The target is a DUF4433 domain-containing protein.

Target sequence: MDIFQEYGIEYLYHMTYINNLTSIITNGLLSHNEAYRRGLIEVDISDPDVQNRRANRTIDKIPLHEYVPLYFSPRNPMLYRRKQHQDDIVILGIEPQLLLETNVIFSDGNAAAGETRFYRGEQMLNQLPWNVIWAQYWNDFEDGKRMKCAEILVYPTVAPNRIKAVFCRSQKHSNVILAAIQRTDREHLTCAMSINAYSSQKLENLEPDHKEK

Starting minibinder sequence: SNAAAAEKLVKKVMKMLSKLPLSEEYKEDFKRILRRQLLKATPKQRKKIMKQVKKLLDKYGKILASGEESSEEVGEDMIHELQDLSDDIVEEDN

Predicted complex (target, then binder):
């Protein structure tokens, strides 16, 4: 029995512009500060107000901008705040085995919120509000918006070979994604690709096991 | 009462929503979310919520009439937009 299956965890998720994809599958996911230090100039889709709040926060005595943020739910409030850019956005699926590593912290909600609690180690996964994280609507829960944004903080980077899937909303971007994968020519960086995050391809590859049971 | 005022507004919105070709599941989900939002809101906030909900229903009514998106996609998007709309109004007042 896989502990990730117990909690319904298939991937850990990261949202980015499609134009960043080649750099990410070559260099890995970098923290905000690490990307800056390397001079990797990429389009930042982050909300400036959100970035300002996160810039002054430290977690485990490390500035929050030194962590790579991932999310448990790919359908979270952060994605919907950038709805006007969704055609240019892809969602990366990262292997959940990262949760087993000592450089990884996870939270019961948005890392910038003062009431959010942080945990380390797979044994602490039972502390998370899974009923809210997997809920269809966060408004069904008091404090649901914060909890729906439960996140994983990886210090200092996510290596390229940990990225296992790329999801997009639009068929028109599938060729760009496939070209980026082919261009890097790294077998361990090749991941299961959804041509379209909401297409029949996604439904066939990611359909819940309820149908078989 | 706040409950009576909220329910009156919910009934008004559901009459408008009933005209859209959406599944009853999405209509019930929309109703549940809207009711919760209106119950938490002040009278001033309720007025703002209702104005934006009417805009939201008009927007998605046009998208549904165009046939460019499936009713499932529209229903999901519409409810997620409703959730952000109310939270933004409440945060603005704080």
């Amino acid at each position: 029995m896989d502990i990730f299956q117990e909690y319904g965890i298939e991937y850990l998720y990261h949202m980015t512009y499609i134009n960043n994809l080649t750099s990410i599958i070559t260099n890995g996911l970098l923290s905000h500060n690490e990307a800056y230090r390397r001079g990797l100039i990429e389009v930042d889709i982050s909300d400036p107000d959100v970035q300002n709040r996160r810039a002054n926060r430290t977690i485990d005595k490390i500035p929050l901008h030194e962590y790579v943020p991932l999310y448990f739910s790919p359908r979270n409030p952060m994605l919907y705040r950038r709805k006007q850019h969704q055609d240019d956005i892809v969602i990366l699926g990262i292997e959940p085995q990262l949760l087993l590593e000592t450089n990884v912290i996870f939270s019961d909600g948005n890392a910038a919120a003062g009431e959010t609690r942080f945990y380390r180690g797979e044994q602490m996964l039972n502390q998370l509000p899974w009923n809210v994280i997997w809920a269809q609507y966060w408004n069904d829960f008091e404090d649901g918006k914060r909890m729906k944004c439960a996140e994983i903080l990886v210090y200092p980077t996510v290596a390229p070979n940990r990225i296992k899937a790329v999801f997009c909303r639009s068929q028109k971007h599938s060729n760009v994604i496939l070209a980026a994968i082919q261009r890097t020519d790294r077998e361990h960086l090749t991941c299961a690709m959804s041509i379209n995050a909401y297409s029949s391809q996604k439904l066939e590859n990611l359909e819940p096991d309820h149908k078989e049971k | 009462s706040n409950a009576a005022a909220a329910e009156k507004l919910v009934k008004k919105v559901m009459k408008m929503l009933s005209k859209l070709p959406l599944s009853e599941e999405y209509k019930e989900d929309f109703k549940r979310i809207l009711r919760r939002q209106l119950l938490k809101a002040t009278p001033k906030q309720r007025k703002k919520i209702m104005k934006q909900v009417k805009k939201l229903l008009d927007k998605y009514g046009k998208i549904l009439a165009s046939g460019e998106e499936s009713s499932e996609e529209v229903g999901e998007d519409m409810i997620h937009e409703l959730q952000d709309l109310s939270d933004d109004i409440v945060e603005e007042d704080n």

All structures and changes in binding described here are predicted, not measured.

What happens when the binder takes Y to E at position 60, D to Q at 77 and Q to K at 83? Y60 has no steady target contact. On helix 4, D77 forms salt bridges with target K83 and R169, while Q83 lies against target Y137, W138 and N139, hydrogen bonding to the backbone of the latter two. Computed binding goes down sharply, so the starting sequence remains the working design, the best so far and the base for each variant. No reliable bound arrangement emerges, and no single substitution can be blamed.

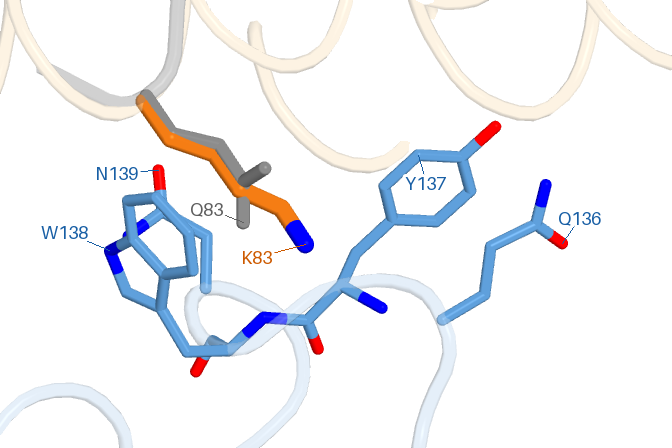
Q to K at position 83, overlaid on the earlier pose, with the old side chain gray, the new one orange and target Q136, Y137, W138 and N139 blue. Throughout, dashed lines are the polar contacts of just the one model drawn; a bond that most other predictions lack is treated as absent in the text.

How does the binder fare with D to W at position 29, D to Y at 77 and D to E at 87? D29, on helix 2, hydrogen bonds to target Y137. D77 pairs with target K83 and R169, and D87 bonds to target W138 and K145. The variant scores below the working design. W29 meets target Q136 and Y137, Y77 meets target Y80, and E87 merely rests against the old partners. The added aromatic contact may not repay the lost salt bridges.

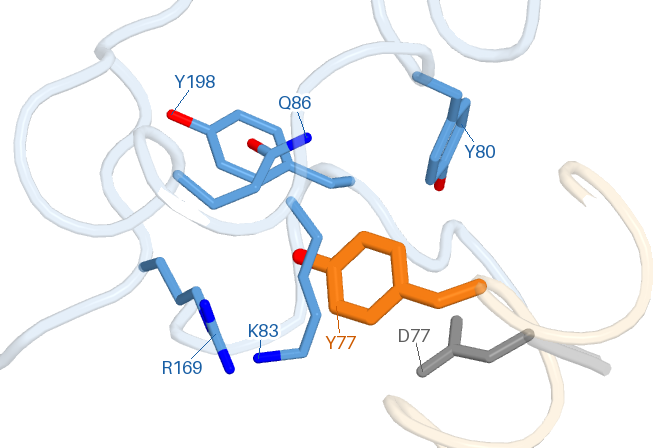
D to Y at position 77, with target Y80, K83 and R169.

What does R to H at position 32 do alone? R32 reaches from helix 2 to form a salt bridge with target D140. The substitution is predicted to be strongly deleterious, and the binder cannot be placed with confidence. Histidine, shorter and mostly uncharged, probably cannot sustain that pairing.

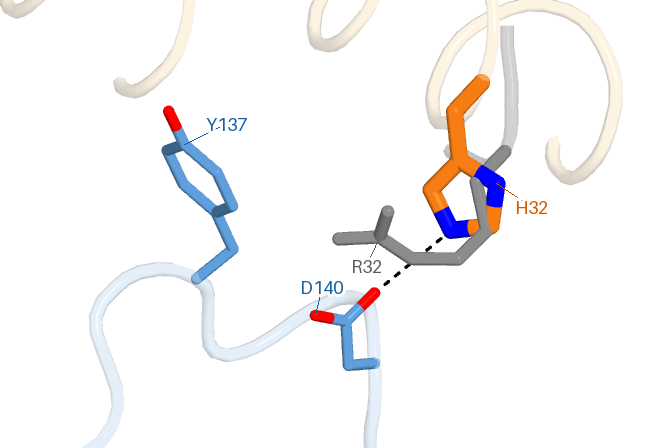
R to H at position 32, with target Y137 and D140.

What about I to V at position 33, R to M at 36 and E to K at 91? I33 touches target Y137 and N139, R36 hydrogen bonds to the backbone of target N139, and E91 grazes target K145. Predicted affinity is about the same, and the working design stays. V33 and M36 both touch target N139, while K91 has no steady partner. New contacts elsewhere, including a salt bridge from binder D84 to target R81, may offset the lost hydrogen bonds to N139.

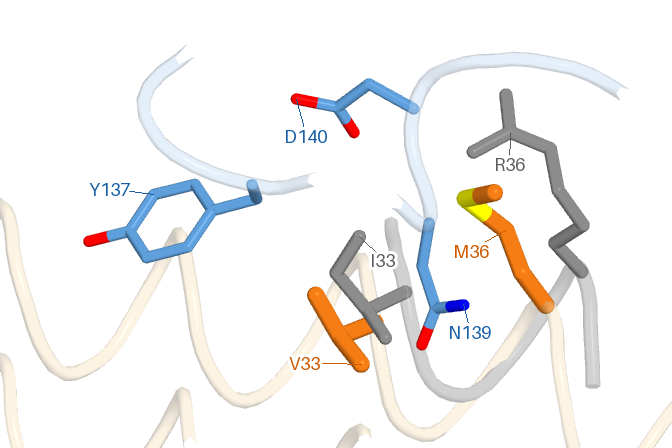
R to M at position 36 and I to V at 33, with target Y137, N139 and D140.

Does D to H at position 88 matter? D88, on helix 4, forms a salt bridge with target R81. The substitution is predicted to be neutral and is not kept. H88 makes no lasting contact, which suggests that this bridge contributes little.

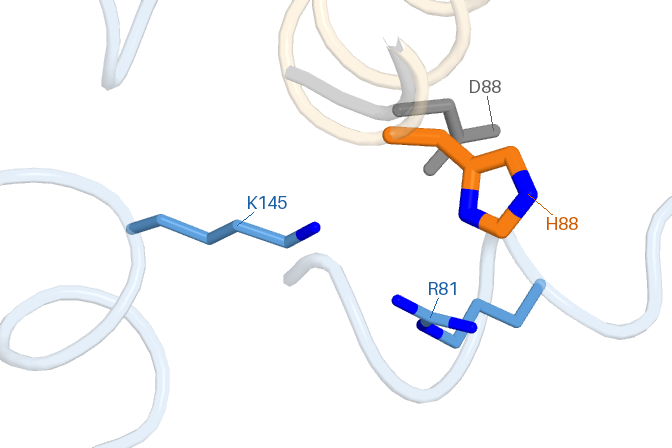
D to H at position 88, with target R81 and K145.

What follows from R to H at position 36, I to L at 79 and H to W at 80? R36 contacts target N139 and D140, I79 rests on target Y137, and H80 touches target Y80 and W138. Computed binding hardly moves, leaving the working design in place. L79 keeps its partner and W80 spreads over a patch including target R75, P77 and W138, but H36 only brushes target N139. Gains and losses may cancel.

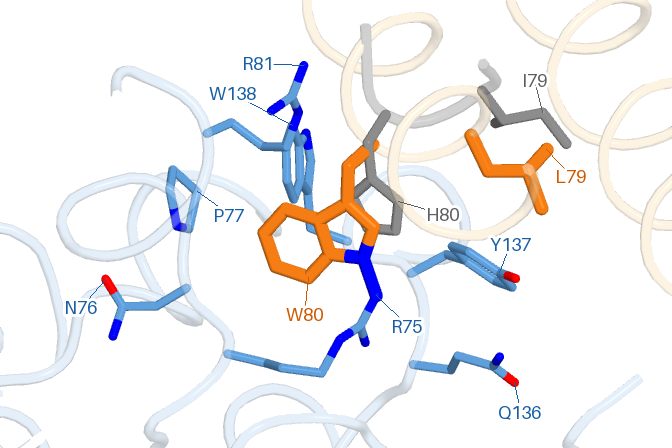
H to W at position 80 and I to L at 79, with target R75, P77, Y137 and W138.

And E to H at position 91? E91 makes only glancing contact with target K145. The variant scores about level with the working design and is set aside. H91 finds no steady partner, but there is apparently little to lose here.

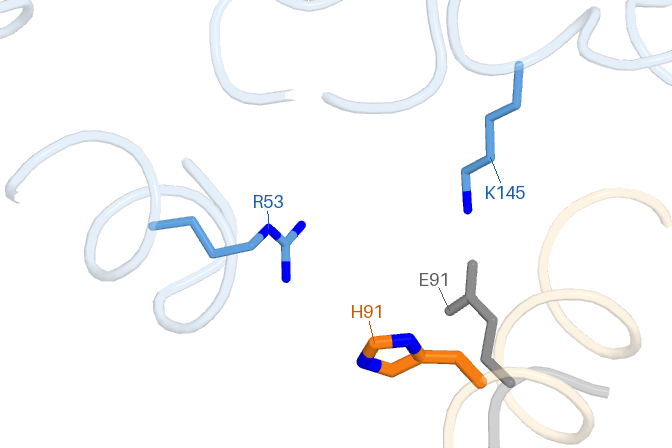
E to H at position 91, with target R53 and K145.

What comes of R to K at position 32, D to M at 84 and D to W at 87? R32 pairs with target D140, D84 lies against target W138, and D87 bonds to target W138 and K145. Predicted affinity is far lower, with no dependable model of the complex. Disturbed charge pairs or the bulk of tryptophan could be responsible, but their effects cannot be separated.

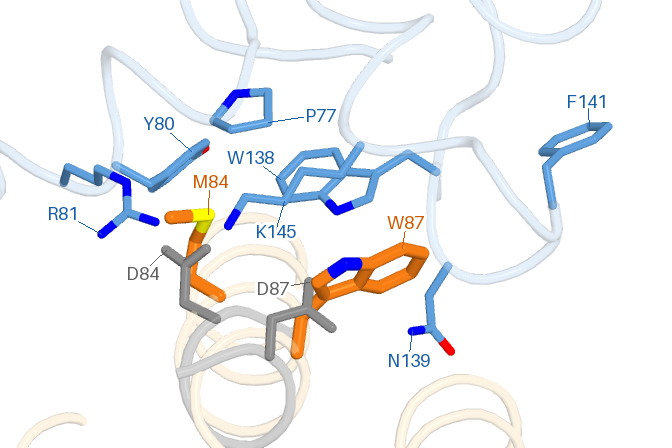
D to M at position 84 and D to W at 87, with target R81, W138 and K145.

How do R to Y at position 36, D to Q at 77 and Q to E at 83 play out? R36 and Q83 hydrogen bond to the target backbone, and D77 pairs with target K83 and R169. Computed binding falls steeply, and the binder's placement is uncertain. Glutamate matches glutamine's shape but lacks its hydrogen bond donor, one possible cause among several.

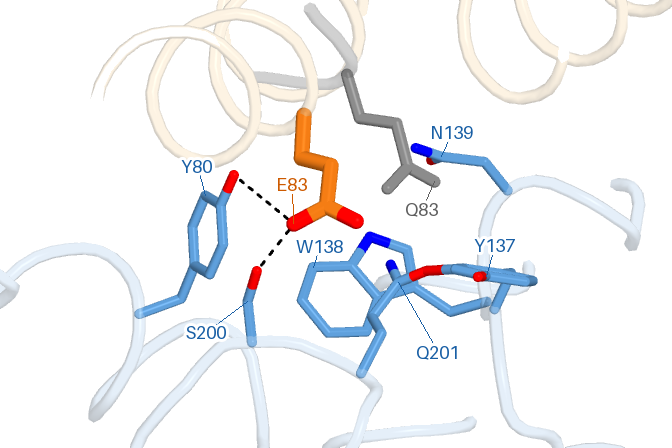
Q to E at position 83, with target Y137, W138 and N139.

What is the effect of H to Y at position 80? Binder H80 sits against target Y80 and W138. Computed binding goes up, and this variant becomes the working design. The tyrosine keeps those neighbors, reaches target R75 and Y137, and hydrogen bonds to the backbone of target Q136. Since tryptophan also makes broad contact here, yet in a neutral variant, the gain may owe something to that bond as well as to size.

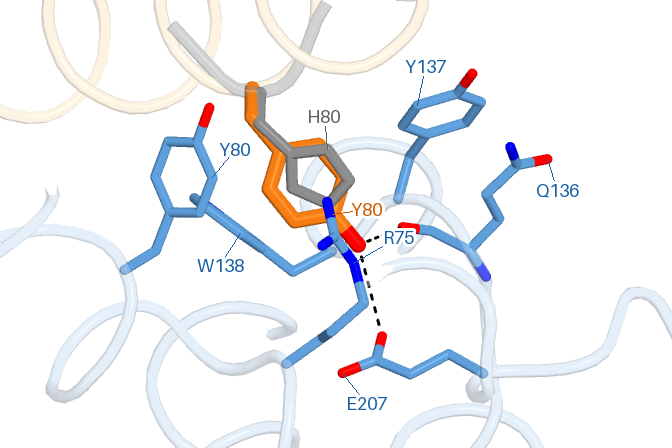
H to Y at position 80, with target R75, Y80, Q136, Y137 and W138.

Where do E to D at position 76, E to Q at 81 and V to L at 90 lead? On helix 4, E76 bonds to target R75 and Q136, E81 skims target Y80, and V90 has no steady contact. Predicted affinity is higher, and all three substitutions are carried forward. D76 keeps its partners and adds a hydrogen bond to target Y137, Q81 settles against target Y80, and L90 stays unengaged. A closer fit at 76 or 81 is plausible, though neither is tested alone.

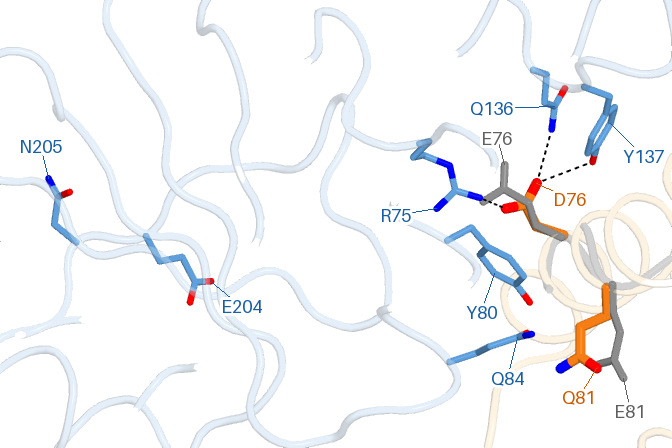
E to D at position 76 and E to Q at 81, with target R75, Y80, Q136 and Y137.

What if the binder takes R to Y at position 36, Q to R at 81 and D to M at 88? R36 now bonds to the backbone of target N139 and D140, Q81 touches target Y80, and D88 pairs with target R81. The variant scores far below the working design and yields no trustworthy complex. Methionine and histidine at 36 appear in neutral variants, so losing arginine seems an insufficient explanation. Tyrosine's bulk or added positive charge may contribute.

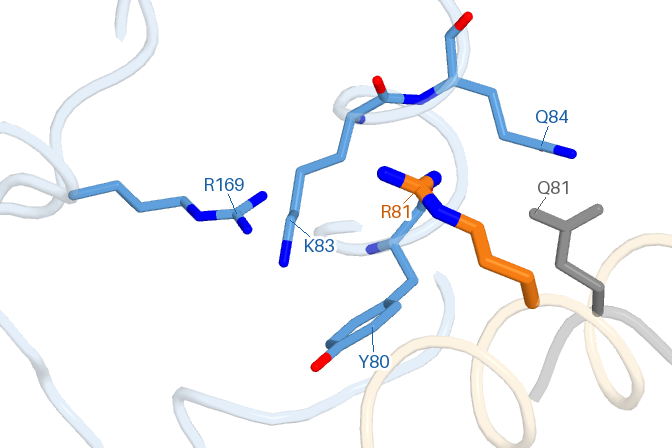
Q to R at position 81, with target Y80, K83, Q84 and R169.

How does binding respond to R to Y at position 32, E to Q at 73 and D to Q at 76? R32 and D76 form salt bridges with target D140 and R75, respectively, while E73 grazes target I195 and N196. The set is predicted to be strongly deleterious. The binder shifts: Y32 scarcely reaches target D140, Q73 meets target R169, and Q76 bonds to target S200. Removing charge pairs from both helices probably loosens the original arrangement.

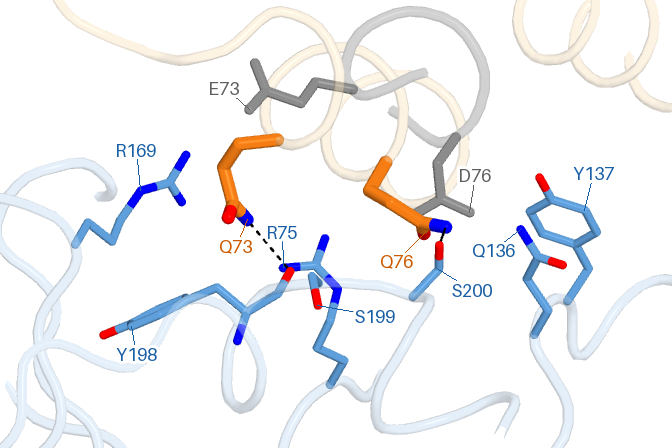
D to Q at position 76 and E to Q at 73, with target R75, R169 and S200.

What about R to Y at position 36, Q to V at 83 and D to T at 84? R36 and Q83 bond to the backbone around target N139, and D84 now pairs with target R81. Predicted affinity is much lower, with no convincing placement of the binder. Valine cannot make glutamine's side-chain hydrogen bonds, and both valine and threonine suit helices poorly, though Y36 may share the blame.

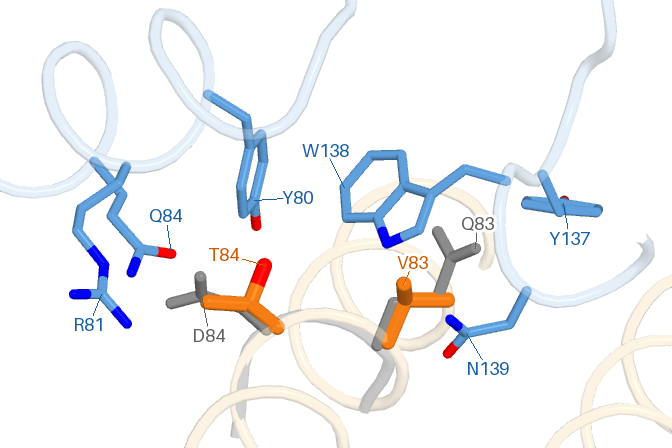
Q to V at position 83 and D to T at 84, overlaid on the earlier pose, with target R81, W138 and N139.

What results from E to K at position 69, Y to Q at 80 and D to L at 84? E69, in a loop, has no steady partner. Binder Y80 touches target R75, Y80, Y137 and W138 and bonds to the backbone of target Q136, while D84 pairs with target R81. The combination is predicted to be beneficial and becomes the working design. K69 remains free, Q80 preserves the backbone bond, and L84 nestles among target P77, Y80, R81 and W138. Those rings and the arginine's hydrocarbon stem likely suit leucine better than aspartate, although its contribution is not isolated.

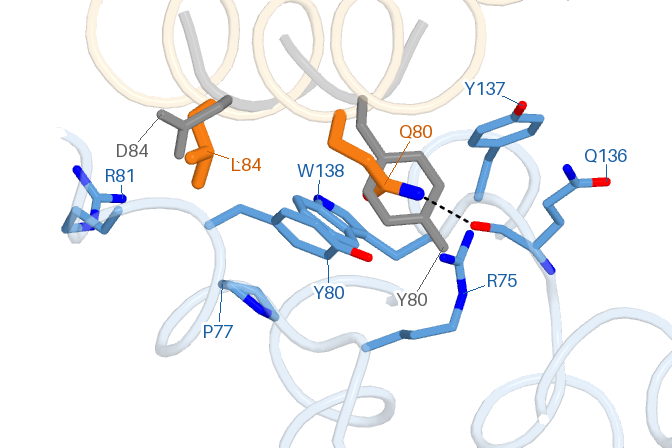
Y to Q at position 80 and D to L at 84, with target P77, Y80, R81, Q136 and W138.

How do Q to Y at position 37, K to D at 59 and Q to Y at 83 fare? Q37 hydrogen bonds to target N139, K59 on helix 3 has no steady contact, and Q83 holds the backbone of target W138 and N139. Computed binding drops a long way, and the bound arrangement is unresolved. The tyrosines may be too large to replace the amides around target N139.

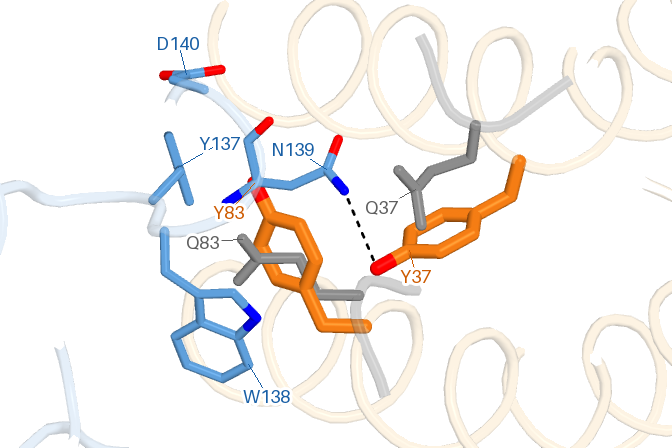
Q to Y at positions 83 and 37, with target Y137, W138, N139 and D140.

What does Q to L at position 83 do by itself? Q83 lies along target Y137, W138 and N139, bonding to their stretch of backbone. The variant scores far below the working design. L83 touches the same residues without the hydrogen bonds, suggesting that filling the space is not enough and that the target backbone needs a polar partner.

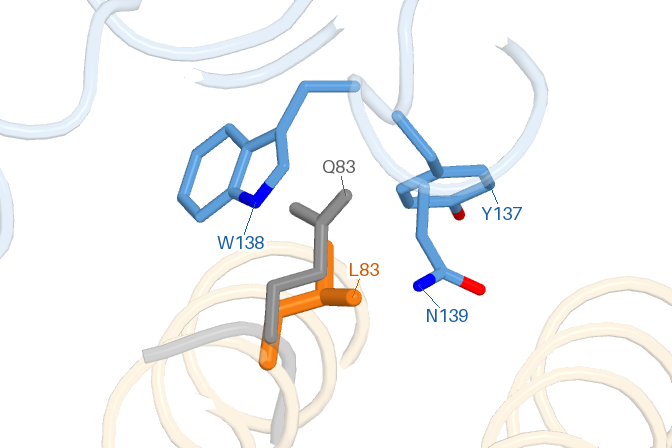
Q to L at position 83, with target Y137, W138 and N139.

The best design overall carries K69, D76, Q80, Q81, L84 and L90, and its predicted affinity is far higher than that of the start.

Final sequence: SNAAAAEKLVKKVMKMLSKLPLSEEYKEDFKRILRRQLLKATPKQRKKIMKQVKKLLDKYGKILASGEKSSEEVGDDMIQQLQLLSDDILEEDN

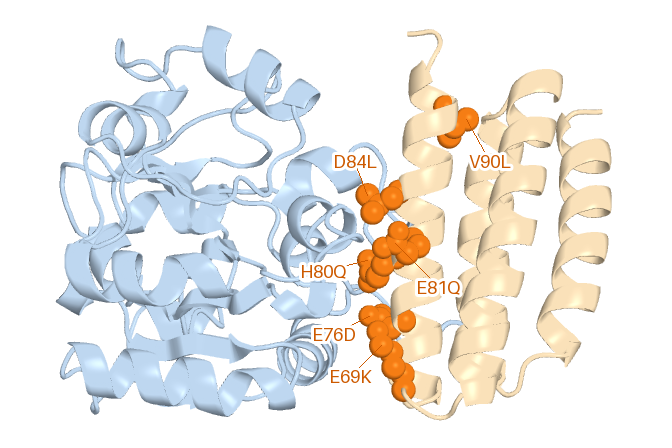
The whole final complex, with the target pale blue, the binder pale orange and side chains that differ from the start as orange spheres.

The predictions favor a binder whose helices 2 and 4 grip the target from Q136 to D140. The clearest preferences are glutamine at binder position 83, whose amide bonds to the target backbone, and arginine at 32, paired with target D140. With less direct support, they favor a side chain at 80 that bonds to the backbone of target Q136, leucine at 84 against target W138 and its neighbors, aspartate at 76 facing target R75, and glutamine at 81 beside target Y80. Binder positions 88 and 91 appear tolerant. The predictions argue against replacing binder Q83 or R32 and, judging only from combined substitutions, against placing tyrosine at 36 or giving up the aspartates at 77 and 87.